# Swapping side chains in a minibinder for a Moraxellaceae lipoprotein

The target is a lipoprotein from Moraxellaceae.

Target sequence: MKILKSTIVIITTGLLIAGCQHLSTRTLNFTEQNPSTPLNWISQNAGSAQQKQALLQVNRAQQRIKQLDFSNNTQWFEITKENQVANHCAMTTGITLDQINALTALNFQRQQDMQILARYSQDSPRIKLDINSINCHLS

Starting binder: SDDDDDEIIDQMKKMLEQLIALMAADGDDDDDPRSKKIRYLFAALFNMIQNYPDDDSPEIRKALYEALQ

In silico complex, binder last:
């Protein structure tokens, strides 16, 4: 939990809009100067081949949320697990939560996309990852 | 589950209040910086909720869904 709690502490210290100033600065620079696709963003922001592969897996998992059949409980569980695993694996390569947030904002730009994400967030199962059982396949 | 979990939930509630306030503000036209800030803050809340191991956030999840209705 140190990685998750450290990430949450960083978000906690930037909670208010003034404290989210670092997030807002990155968002402004990112979105104003590079309104490109998620794939272009990944190519520009991955610092290693492992980071790029990890971000591509995060991107794929996010795309699957947009295609989720909300009546399919098996698909809910599979997509939720895929997203949680991809985020964990990305962070093990040094990708920050801020970088995942930026990619998420690129993937869910339309109001319909945000509504899908909000519904997913409301109804998706909470899966507790067994870190020891995860194989990130990032070689 | 103790003070750390409560602190995380309080942080999410404050972020949600800021998101709702930004969405209610009338800068709703082509103000790209405001719209992009809304999307980023929404993405940050989503990723906090998804990566948060505790299921004590159902009110935050519901409020986020309702804010976009």
């Amino acid at each position: 939990m140190k990685i998750l709690k450290s990430t949450i502490v960083i978000i906690t210290t930037g909670l208010l809009i003034a404290g989210c100033q670092h997030l807002s600065t990155r968002t402004l620079n990112f979105t104003e100067q590079n309104p490109s696709t998620p794939l272009n963003w990944i190519s520009q922001n991955a610092g290693s081949a492992q980071q790029k592969q990890a971000l591509l897996q995060v991107n794929r998992a996010q795309q699957r949320i947009k295609q989720l059949d909300f009546s399919n409980n098996t698909q809910w569980f599979e997509i939720t697990k895929e997203n949680q695993v991809a985020n964990h694996c990305a962070m093990t390569t040094g990708i920050t939560l801020d970088q995942i947030n930026a990619l998420t904002a690129l993937n869910f730009q339309r109001q319909q996309d945000m509504q899908i994400l909000a519904r997913y967030s409301q109804d998706s199962p909470r899966i507790k990852l067994d870190i020891n059982s995860i194989n990130c396949h990032l070689s | 589950s103790d003070d750390d979990d409560d602190e995380i939930i309080d942080q999410m509630k404050k972020m949600l209040e800021q998101l709702i306030a930004l969405m209610a503000a009338d800068g709703d036209d082509d103000d790209d910086p405001r719209s992009k800030k809304i999307r980023y803050l929404f993405a940050a809340l989503f990723n906090m909720i998804q990566n948060y191991p505790d299921d004590d956030s159902p009110e935050i999840r519901k409020a986020l869904y309702e804010a976009l209705q």

Nothing here comes from an assay: all structures and effects on binding are model predictions.

## Trial 1: p.Ala67Val

The swap p.Ala67Val, in the binder's helix 3, is predicted to improve binding. Neither alanine nor valine holds a steady contact with the target here. The pose shifts and the binder's Tyr40 loses a hydrogen bond to the backbone of target Asp98, so the contacts leave the gain unexplained. This variant becomes the parent sequence, on which further swaps are made.

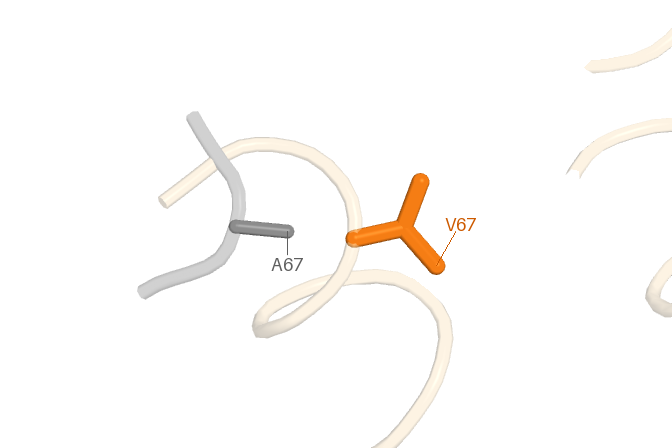
Close-up of p.Ala67Val, with the old side chain gray and the new one orange; target residues, blue in these close-ups, are too distant to appear. Each close-up shows one of several predicted models, with close polar atoms joined by dashes; the discussion ignores those that don't recur across predictions.

## Trial 2: p.Ile20Lys, p.Lys36Ser, p.Lys37Met, p.Phe46Arg

Together, p.Ile20Lys, p.Lys36Ser, p.Lys37Met and p.Phe46Arg score far below the parent sequence and are dropped. The model cannot place this binder reliably. In the parent, helix 2 rests Phe46 against the target's Leu117 and Tyr120, and Lys37 against its Leu28, while Lys36 only grazes the target and Ile20 has no steady contact. Putting a charge on that hydrophobic patch at position 46 may be costly, though the other swaps could contribute.

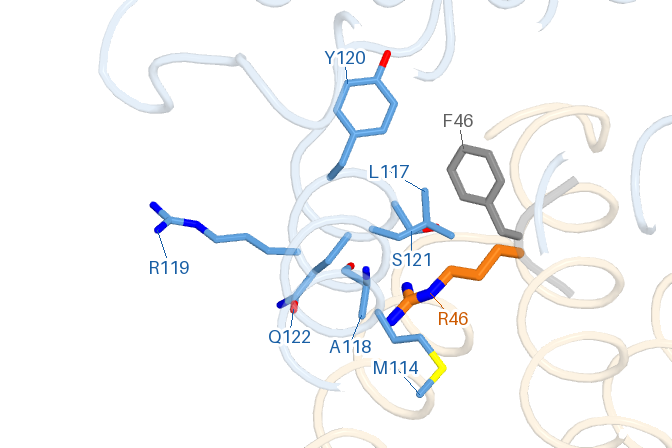
The p.Phe46Arg swap overlaid on the earlier pose, with target residues including Leu117, Tyr120 and Ser121.

## Trial 3: p.Glu17Leu, p.Phe46Gly

Combining p.Glu17Leu with p.Phe46Gly is predicted to be strongly deleterious, and the parent sequence stays. Again, no trustworthy pose emerges. The binder's Glu17 has no steady contact to lose, whereas glycine at 46 removes the ring lying against target Leu117 and Tyr120. Glycine also tends to destabilize helices, making it the likelier, though unproven, cause.

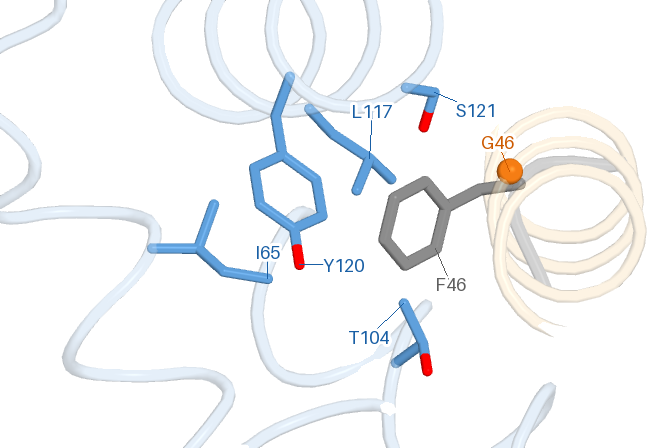
The p.Phe46Gly swap near target Ile65, Thr104, Leu117 and Tyr120.

## Trial 4: p.Ser35Gln, p.Leu68Val

With p.Ser35Gln and p.Leu68Val, the binder outperforms the parent sequence in silico, and both swaps carry forward. Position 35 makes no steady contact before or after. In helix 3, Val68 keeps leucine's packing against target Met114 and Gln115 and its backbone hydrogen bond to Gln115, while adding one to Gln111. The shorter side chain may let the helix end settle closer, but neither swap is tested alone.

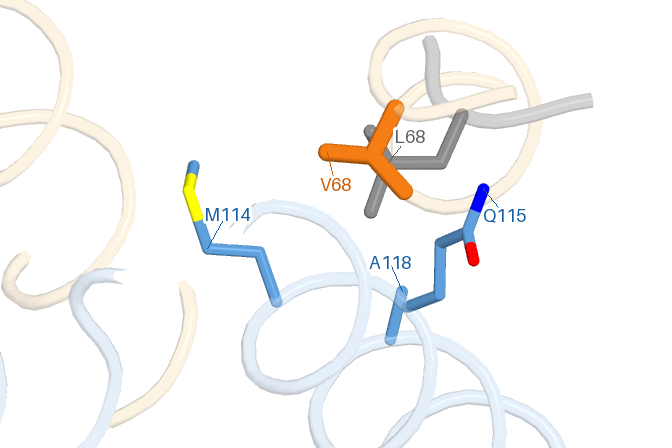
The p.Leu68Val swap beside target Met114, Gln115 and Ala118.

## Trial 5: p.Met23Val, p.Asn47Tyr

The pair p.Met23Val and p.Asn47Tyr is predicted to be neutral and is not kept. Binder position 23 has no steady contact either way. In helix 2, Asn47 hydrogen-bonds to target Asn101 and Thr104. Tyr47, in a different pose, bonds to Asn83 and Asn87 instead and packs against a broad surface including Ile65, Ile100 and Leu117. More contact does not automatically mean better predicted binding.

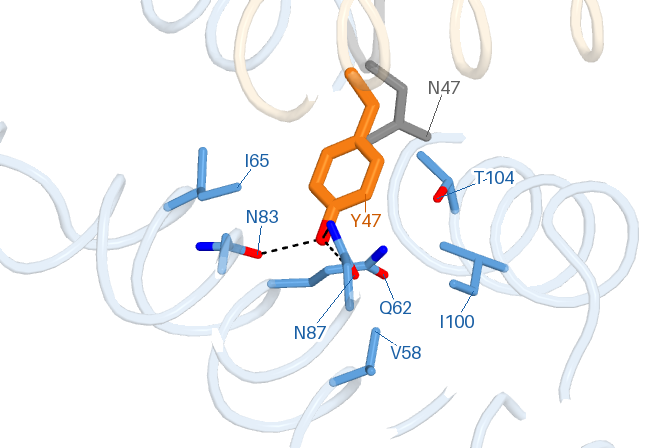
The p.Asn47Tyr swap among target residues including Ile65, Asn83, Asn87 and Ile100.

## Trial 6: p.Asp32Glu, p.Phe46His, p.Gln50Asn, p.Asn51Gln

A set of helix 2 swaps, p.Asp32Glu, p.Phe46His, p.Gln50Asn and p.Asn51Gln, is predicted to be beneficial and gives the new parent sequence. His46 preserves ring packing against target Leu117 and Tyr120 and forms a hydrogen bond to Ser121. Asn50 bonds to the target's Ser124, which glutamine only brushed. Position 51 trades a hydrogen bond to target Asn87 for packing against Met91, and position 32 still has no steady contact. The new polar pairings may help, but the credit belongs to the group.

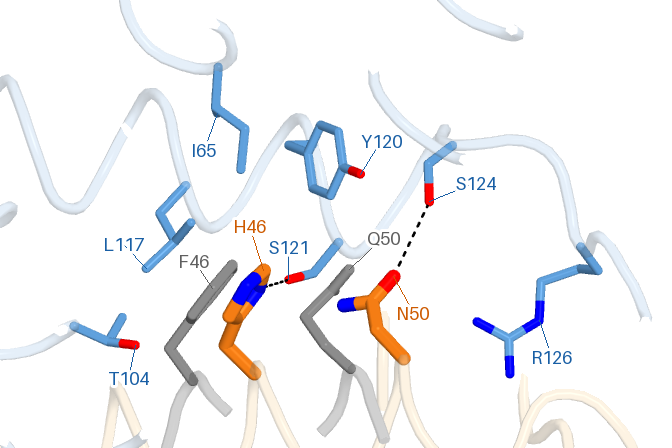
The p.Phe46His and p.Gln50Asn swaps with target Leu117, Tyr120, Ser121 and Ser124.

## Trial 7: p.Leu22Ser, p.Gln35Met, p.Phe42Leu, p.Arg61Gly

The variant carrying p.Leu22Ser, p.Gln35Met, p.Phe42Leu and p.Arg61Gly underperforms in silico and is set aside. Leu42 touches the same target residues as phenylalanine (Met114, Leu117 and Ala118), Met35 reaches Met114, and position 22 has no steady contact. Gly61 removes a positive charge near target Arg126 but gives up arginine's packing and hydrogen bond with Gln122. The binder's Val68 also loses its bond to Gln115. A loosened helix 3 might outweigh the gains, which include a salt bridge from binder Asp5 to target Lys5.

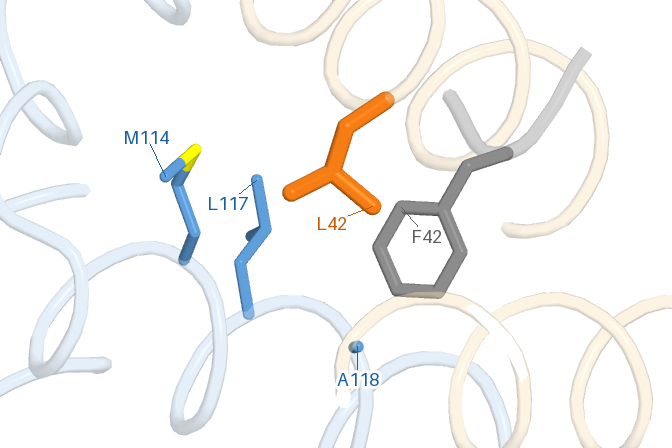
The p.Phe42Leu swap against target Met114, Leu117 and Ala118.

## Trial 8: p.Arg39Lys

On its own, p.Arg39Lys scores level with the parent sequence, so arginine stays. From helix 2, Arg39 lies against target Phe30 and Gln109. Lysine packs against Gln109 and Met114 and hydrogen-bonds to the Gln109 backbone. Either long, positively charged side chain seems to serve.

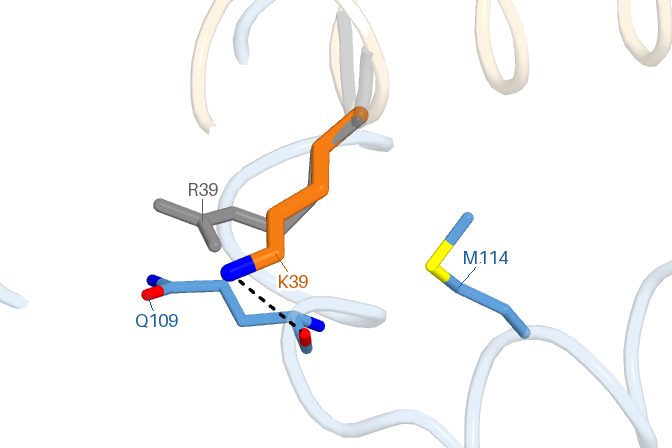
The p.Arg39Lys swap by target Gln109 and Met114, with the old binder overlaid on the new pose.

## Trial 9: p.Arg39Glu, p.Gln69Ile

Predicted binding is impaired by p.Arg39Glu with p.Gln69Ile, and neither is retained. Glu39 still touches target Gln109 but loses Phe30, while the binder's terminal Ile69 packs against Gln115, which glutamine only skimmed. Since lysine is tolerated at 39, the shorter reach or reversed charge may be responsible, although isoleucine's part is unknown.

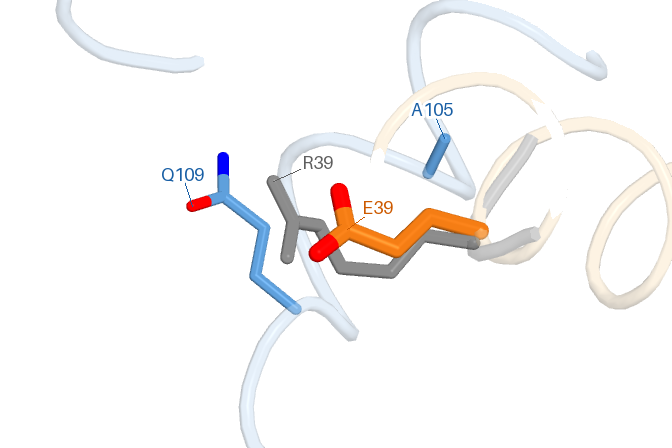
The p.Arg39Glu swap near target Ala105 and Gln109, with the old binder overlaid on the new pose.

## Trial 10: p.Asn50His

The swap p.Asn50His is predicted to be neutral, leaving the parent sequence as it is. The binder exchanges a hydrogen bond to target Ser124 for ring packing against Tyr120. That bond appears replaceable.

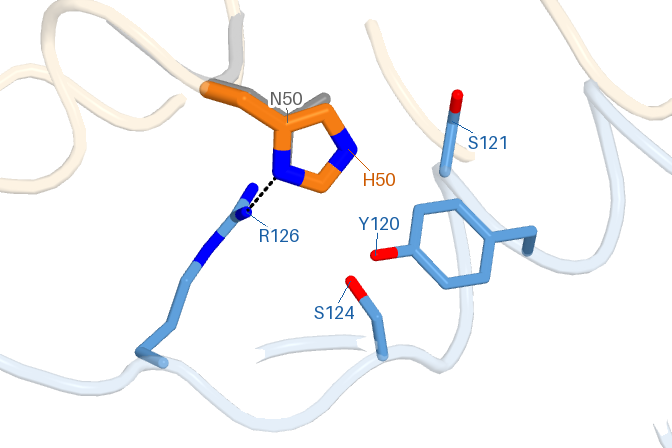
The p.Asn50His swap near target Tyr120 and Ser124, with the old binder overlaid on the new pose.

## Trial 11: p.Leu22Phe, p.Tyr40Leu, p.Ala44Leu, p.Ile49Gln

Made together, p.Leu22Phe, p.Tyr40Leu, p.Ala44Leu and p.Ile49Gln are predicted to impair binding severely and are discarded. No dependable pose is found. In the parent, Tyr40 covers target Asn101 and Ala102, Ala44 sits against Asn101, and the Ile49 backbone bonds to Arg126; Leu22 has no steady contact. Losing the ring at 40 or crowding position 44 could unseat helix 2, and the other swaps might disturb the binder's fold.

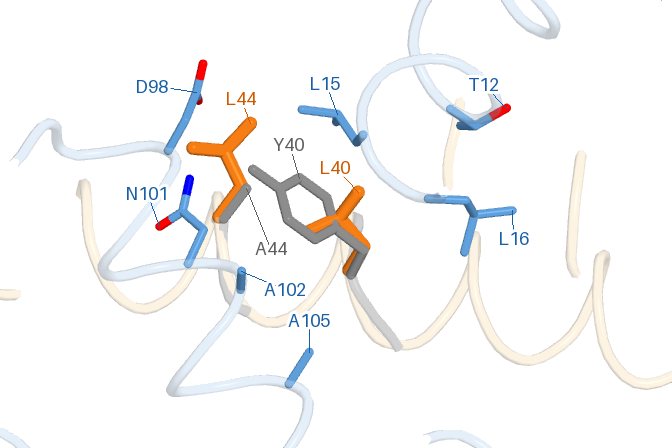
The p.Tyr40Leu and p.Ala44Leu swaps overlaid on the earlier pose, near target Asp98, Asn101 and Ala102.

## Trial 12: p.His46Trp

The single swap p.His46Trp scores above the parent sequence and carries forward. Tryptophan retains the packing against target Leu117 and Tyr120, extends to Ile65 and Thr104, and hydrogen-bonds to the Leu117 backbone in place of Ser121. Its larger ring system probably fills this mostly hydrophobic site better while still offering an NH donor.

As the pose adjusts, binder Met48 meets target Leu97 and Arg39 meets Met114. The binder's Asn47 gains a bond to Asn87 and loses one to Thr104, while its Tyr40 and Tyr65 lose touch with Ala102 and Ala118, respectively.

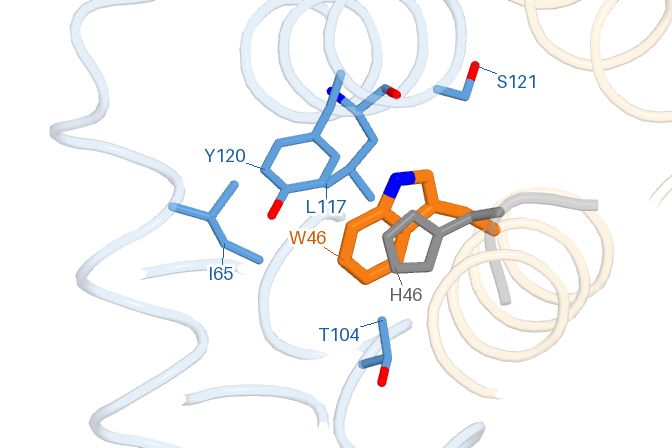
The p.His46Trp swap among target Ile65, Thr104, Leu117, Tyr120 and Ser121.

## Trial 13: p.Met23Val

Tried alone, p.Met23Val leaves predicted binding about the same and is not adopted. In helix 1, methionine grazes the target's Ile3 and Leu4, whereas valine packs against the target's Leu23. Binder Tyr40 also regains Ala102, but these changes seem to count for little.

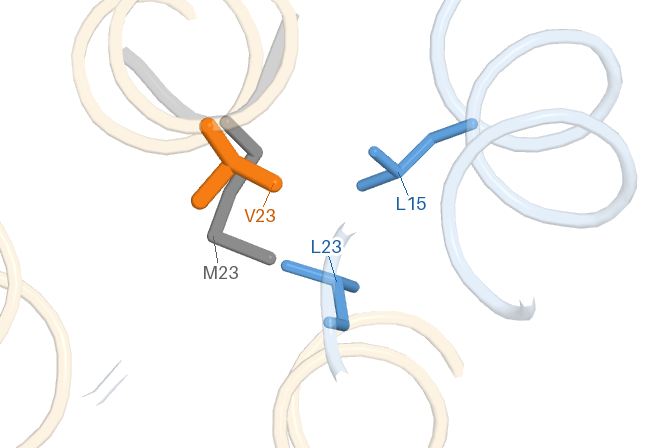
The p.Met23Val swap near target Leu15 and Leu23, with the old binder overlaid on the new pose.

## Trial 14: p.Asn50Gln

Restoring glutamine with p.Asn50Gln matches the parent sequence in silico, so Asn50 remains. In the current parent, the Asn50 backbone hydrogen-bonds to target Gln84. Glutamine instead packs against Tyr120 and bonds to Ser124. This position seems to accept several polar side chains.

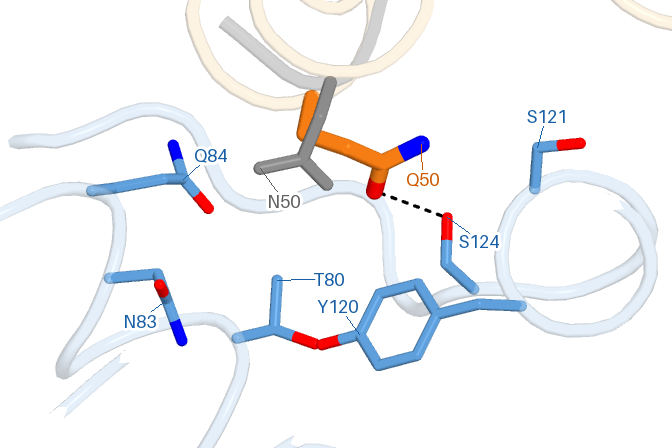
The p.Asn50Gln swap near target Gln84, Tyr120 and Ser124.

## Trial 15: p.Met23Val, p.Trp46His

Pairing p.Met23Val with p.Trp46His is predicted to be deleterious, and the parent sequence stands. Val23 makes no steady contact. His46 recovers the bond to target Ser121 but gives up Ile65, Thr104 and the bond to the Leu117 backbone, and binder Met48 leaves Leu97. Because p.Met23Val alone is neutral, the smaller ring at 46 is the probable cause, consistent with trial 12.

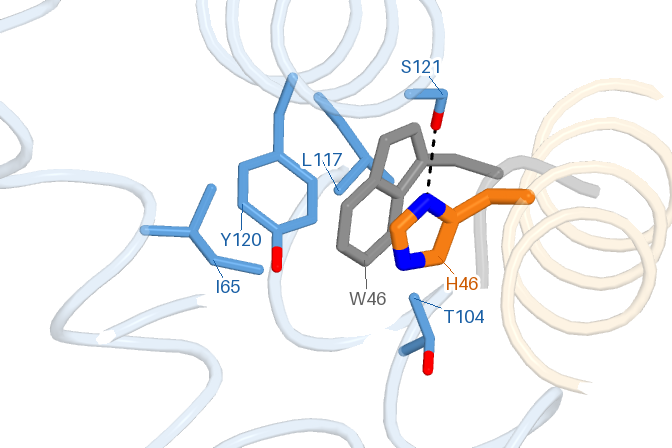
The p.Trp46His swap with target Ile65, Thr104, Leu117, Tyr120 and Ser121.

## Trial 16: p.Gln18His

In helix 1, p.Gln18His is predicted to be neutral and is not kept. Neither side chain steadily touches the target. Elsewhere, binder Tyr40 gains target Asp98 and Ala102, Asn47 moves a bond from Asn87 to Thr104, Trp46 loses Thr104, and Arg39 loses Met114. The two arrangements appear roughly equivalent.

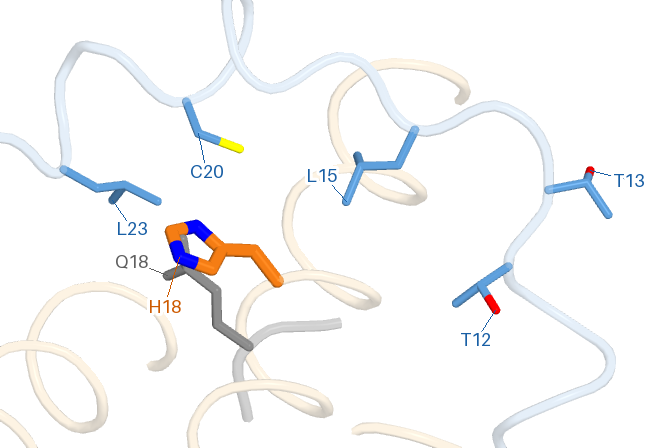
The p.Gln18His swap near target Thr12, Leu15 and Leu23.

## Trial 17: p.Arg34Lys

With p.Arg34Lys, the binder scores about the same as the parent sequence, which stays. This helix 2 position keeps its positive charge and has no steady target contact in either form, which probably explains the indifference.

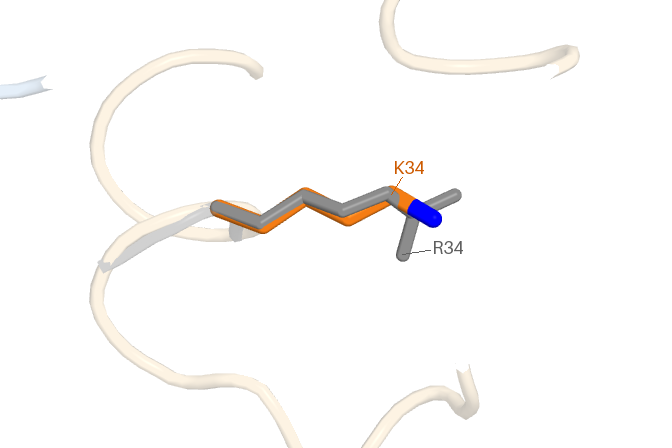
The p.Arg34Lys swap, with the old binder overlaid on the new pose and no target residue close enough to draw.

## Trial 18: p.Lys14Asp

The charge reversal p.Lys14Asp has no clear effect on predicted binding and is left behind. Lys14, in helix 1, has no steady contact in the parent, and aspartate only brushes target Cys20 and Leu23. Helix 2 rearranges its contacts as in trial 16. Charge seems unimportant at this peripheral spot.

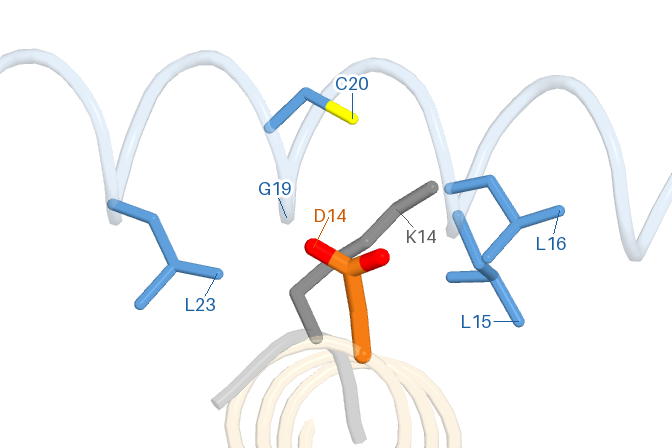
The p.Lys14Asp swap near target Leu15, Cys20 and Leu23.

## Trial 19: p.Gln11Met, p.Arg39His, p.Ala44Lys, p.Gln51Tyr

The combination of p.Gln11Met, p.Arg39His, p.Ala44Lys and p.Gln51Tyr underperforms badly in silico and is dropped. Met11 loses glutamine's hydrogen bond to target Asp98. Tyr51 packs against target Asn87 and Met91 but forfeits bonds to Asn87 and the Gln84 backbone. His39 keeps arginine's packing partners and adds a bond to the Gln109 backbone, Lys44 puts a long, charged chain against Asn101, and binder Met48 loses Leu97. Lost hydrogen bonds and crowding at 44 are plausible causes, but cannot be separated.

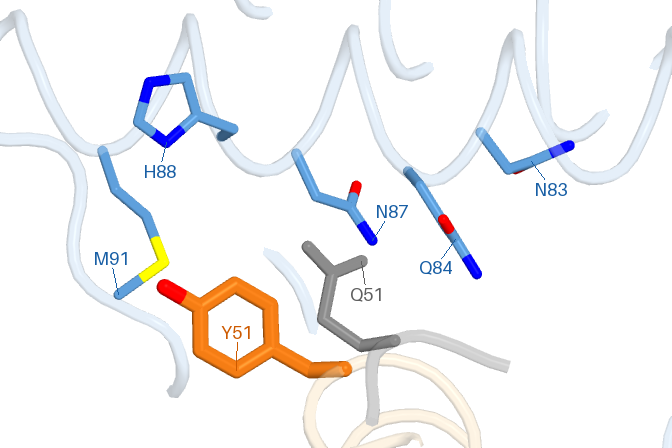
The p.Gln51Tyr swap beside target Gln84, Asn87 and Met91.

## What this target wants from a binder

The best design comes from trial 12 and scores far above the starting binder, with a confidently predicted interface. Relative to the start, it carries p.Asp32Glu, p.Ser35Gln, p.Phe46Trp, p.Gln50Asn, p.Asn51Gln, p.Ala67Val and p.Leu68Val.

Final binder: SDDDDDEIIDQMKKMLEQLIALMAADGDDDDEPRQKKIRYLFAALWNMINQYPDDDSPEIRKALYEVVQ

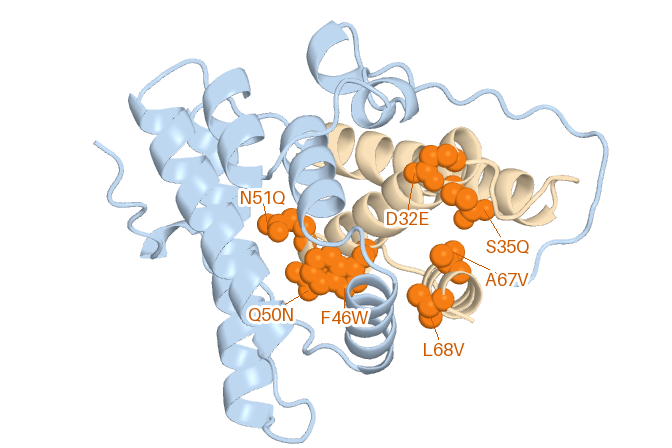
The whole final complex, with the target pale blue, the binder pale orange and side chains that differ from the start as orange spheres.

The predictions favor an interface carried by the binder's helix 2. The clearest preference is for an aromatic ring at 46, with tryptophan beating histidine against target Ile65, Thor104, Leu117 and Tyr120. Nearby, binder Phe42 covers target Met114, Leu117 and Ala118, Tyr40 lies against Leu28 and Asn101, and Met48 meets Leu97. Alanines at 43 and 44 fit closely against the target helix bearing Asn101, Thr104 and Ala105.

Around this core, the favored design places amides at polar sites: binder Asn47 bonds to target Asn87 and Asn101, Gln51 to Gln84 and Asn87, and Gln11 to Asp98. Position 39 takes arginine or lysine beside target Gln109, and position 50 accepts asparagine, histidine or glutamine. At the edges, binder Val68 nestles against target Met114 and Gln115, and Asp56 forms a salt bridge with Arg126. Binder positions 14, 18, 23 and 34 tolerate the swaps tried.

The predictions argue against shrinking the ring at 46. Other warnings are less certain because they come from combined swaps: avoid arginine or glycine at 46, bulk at 44, glutamate at 39, glycine at 61, and giving up Tyr40 or the hydrogen-bonding glutamines at 11 and 51.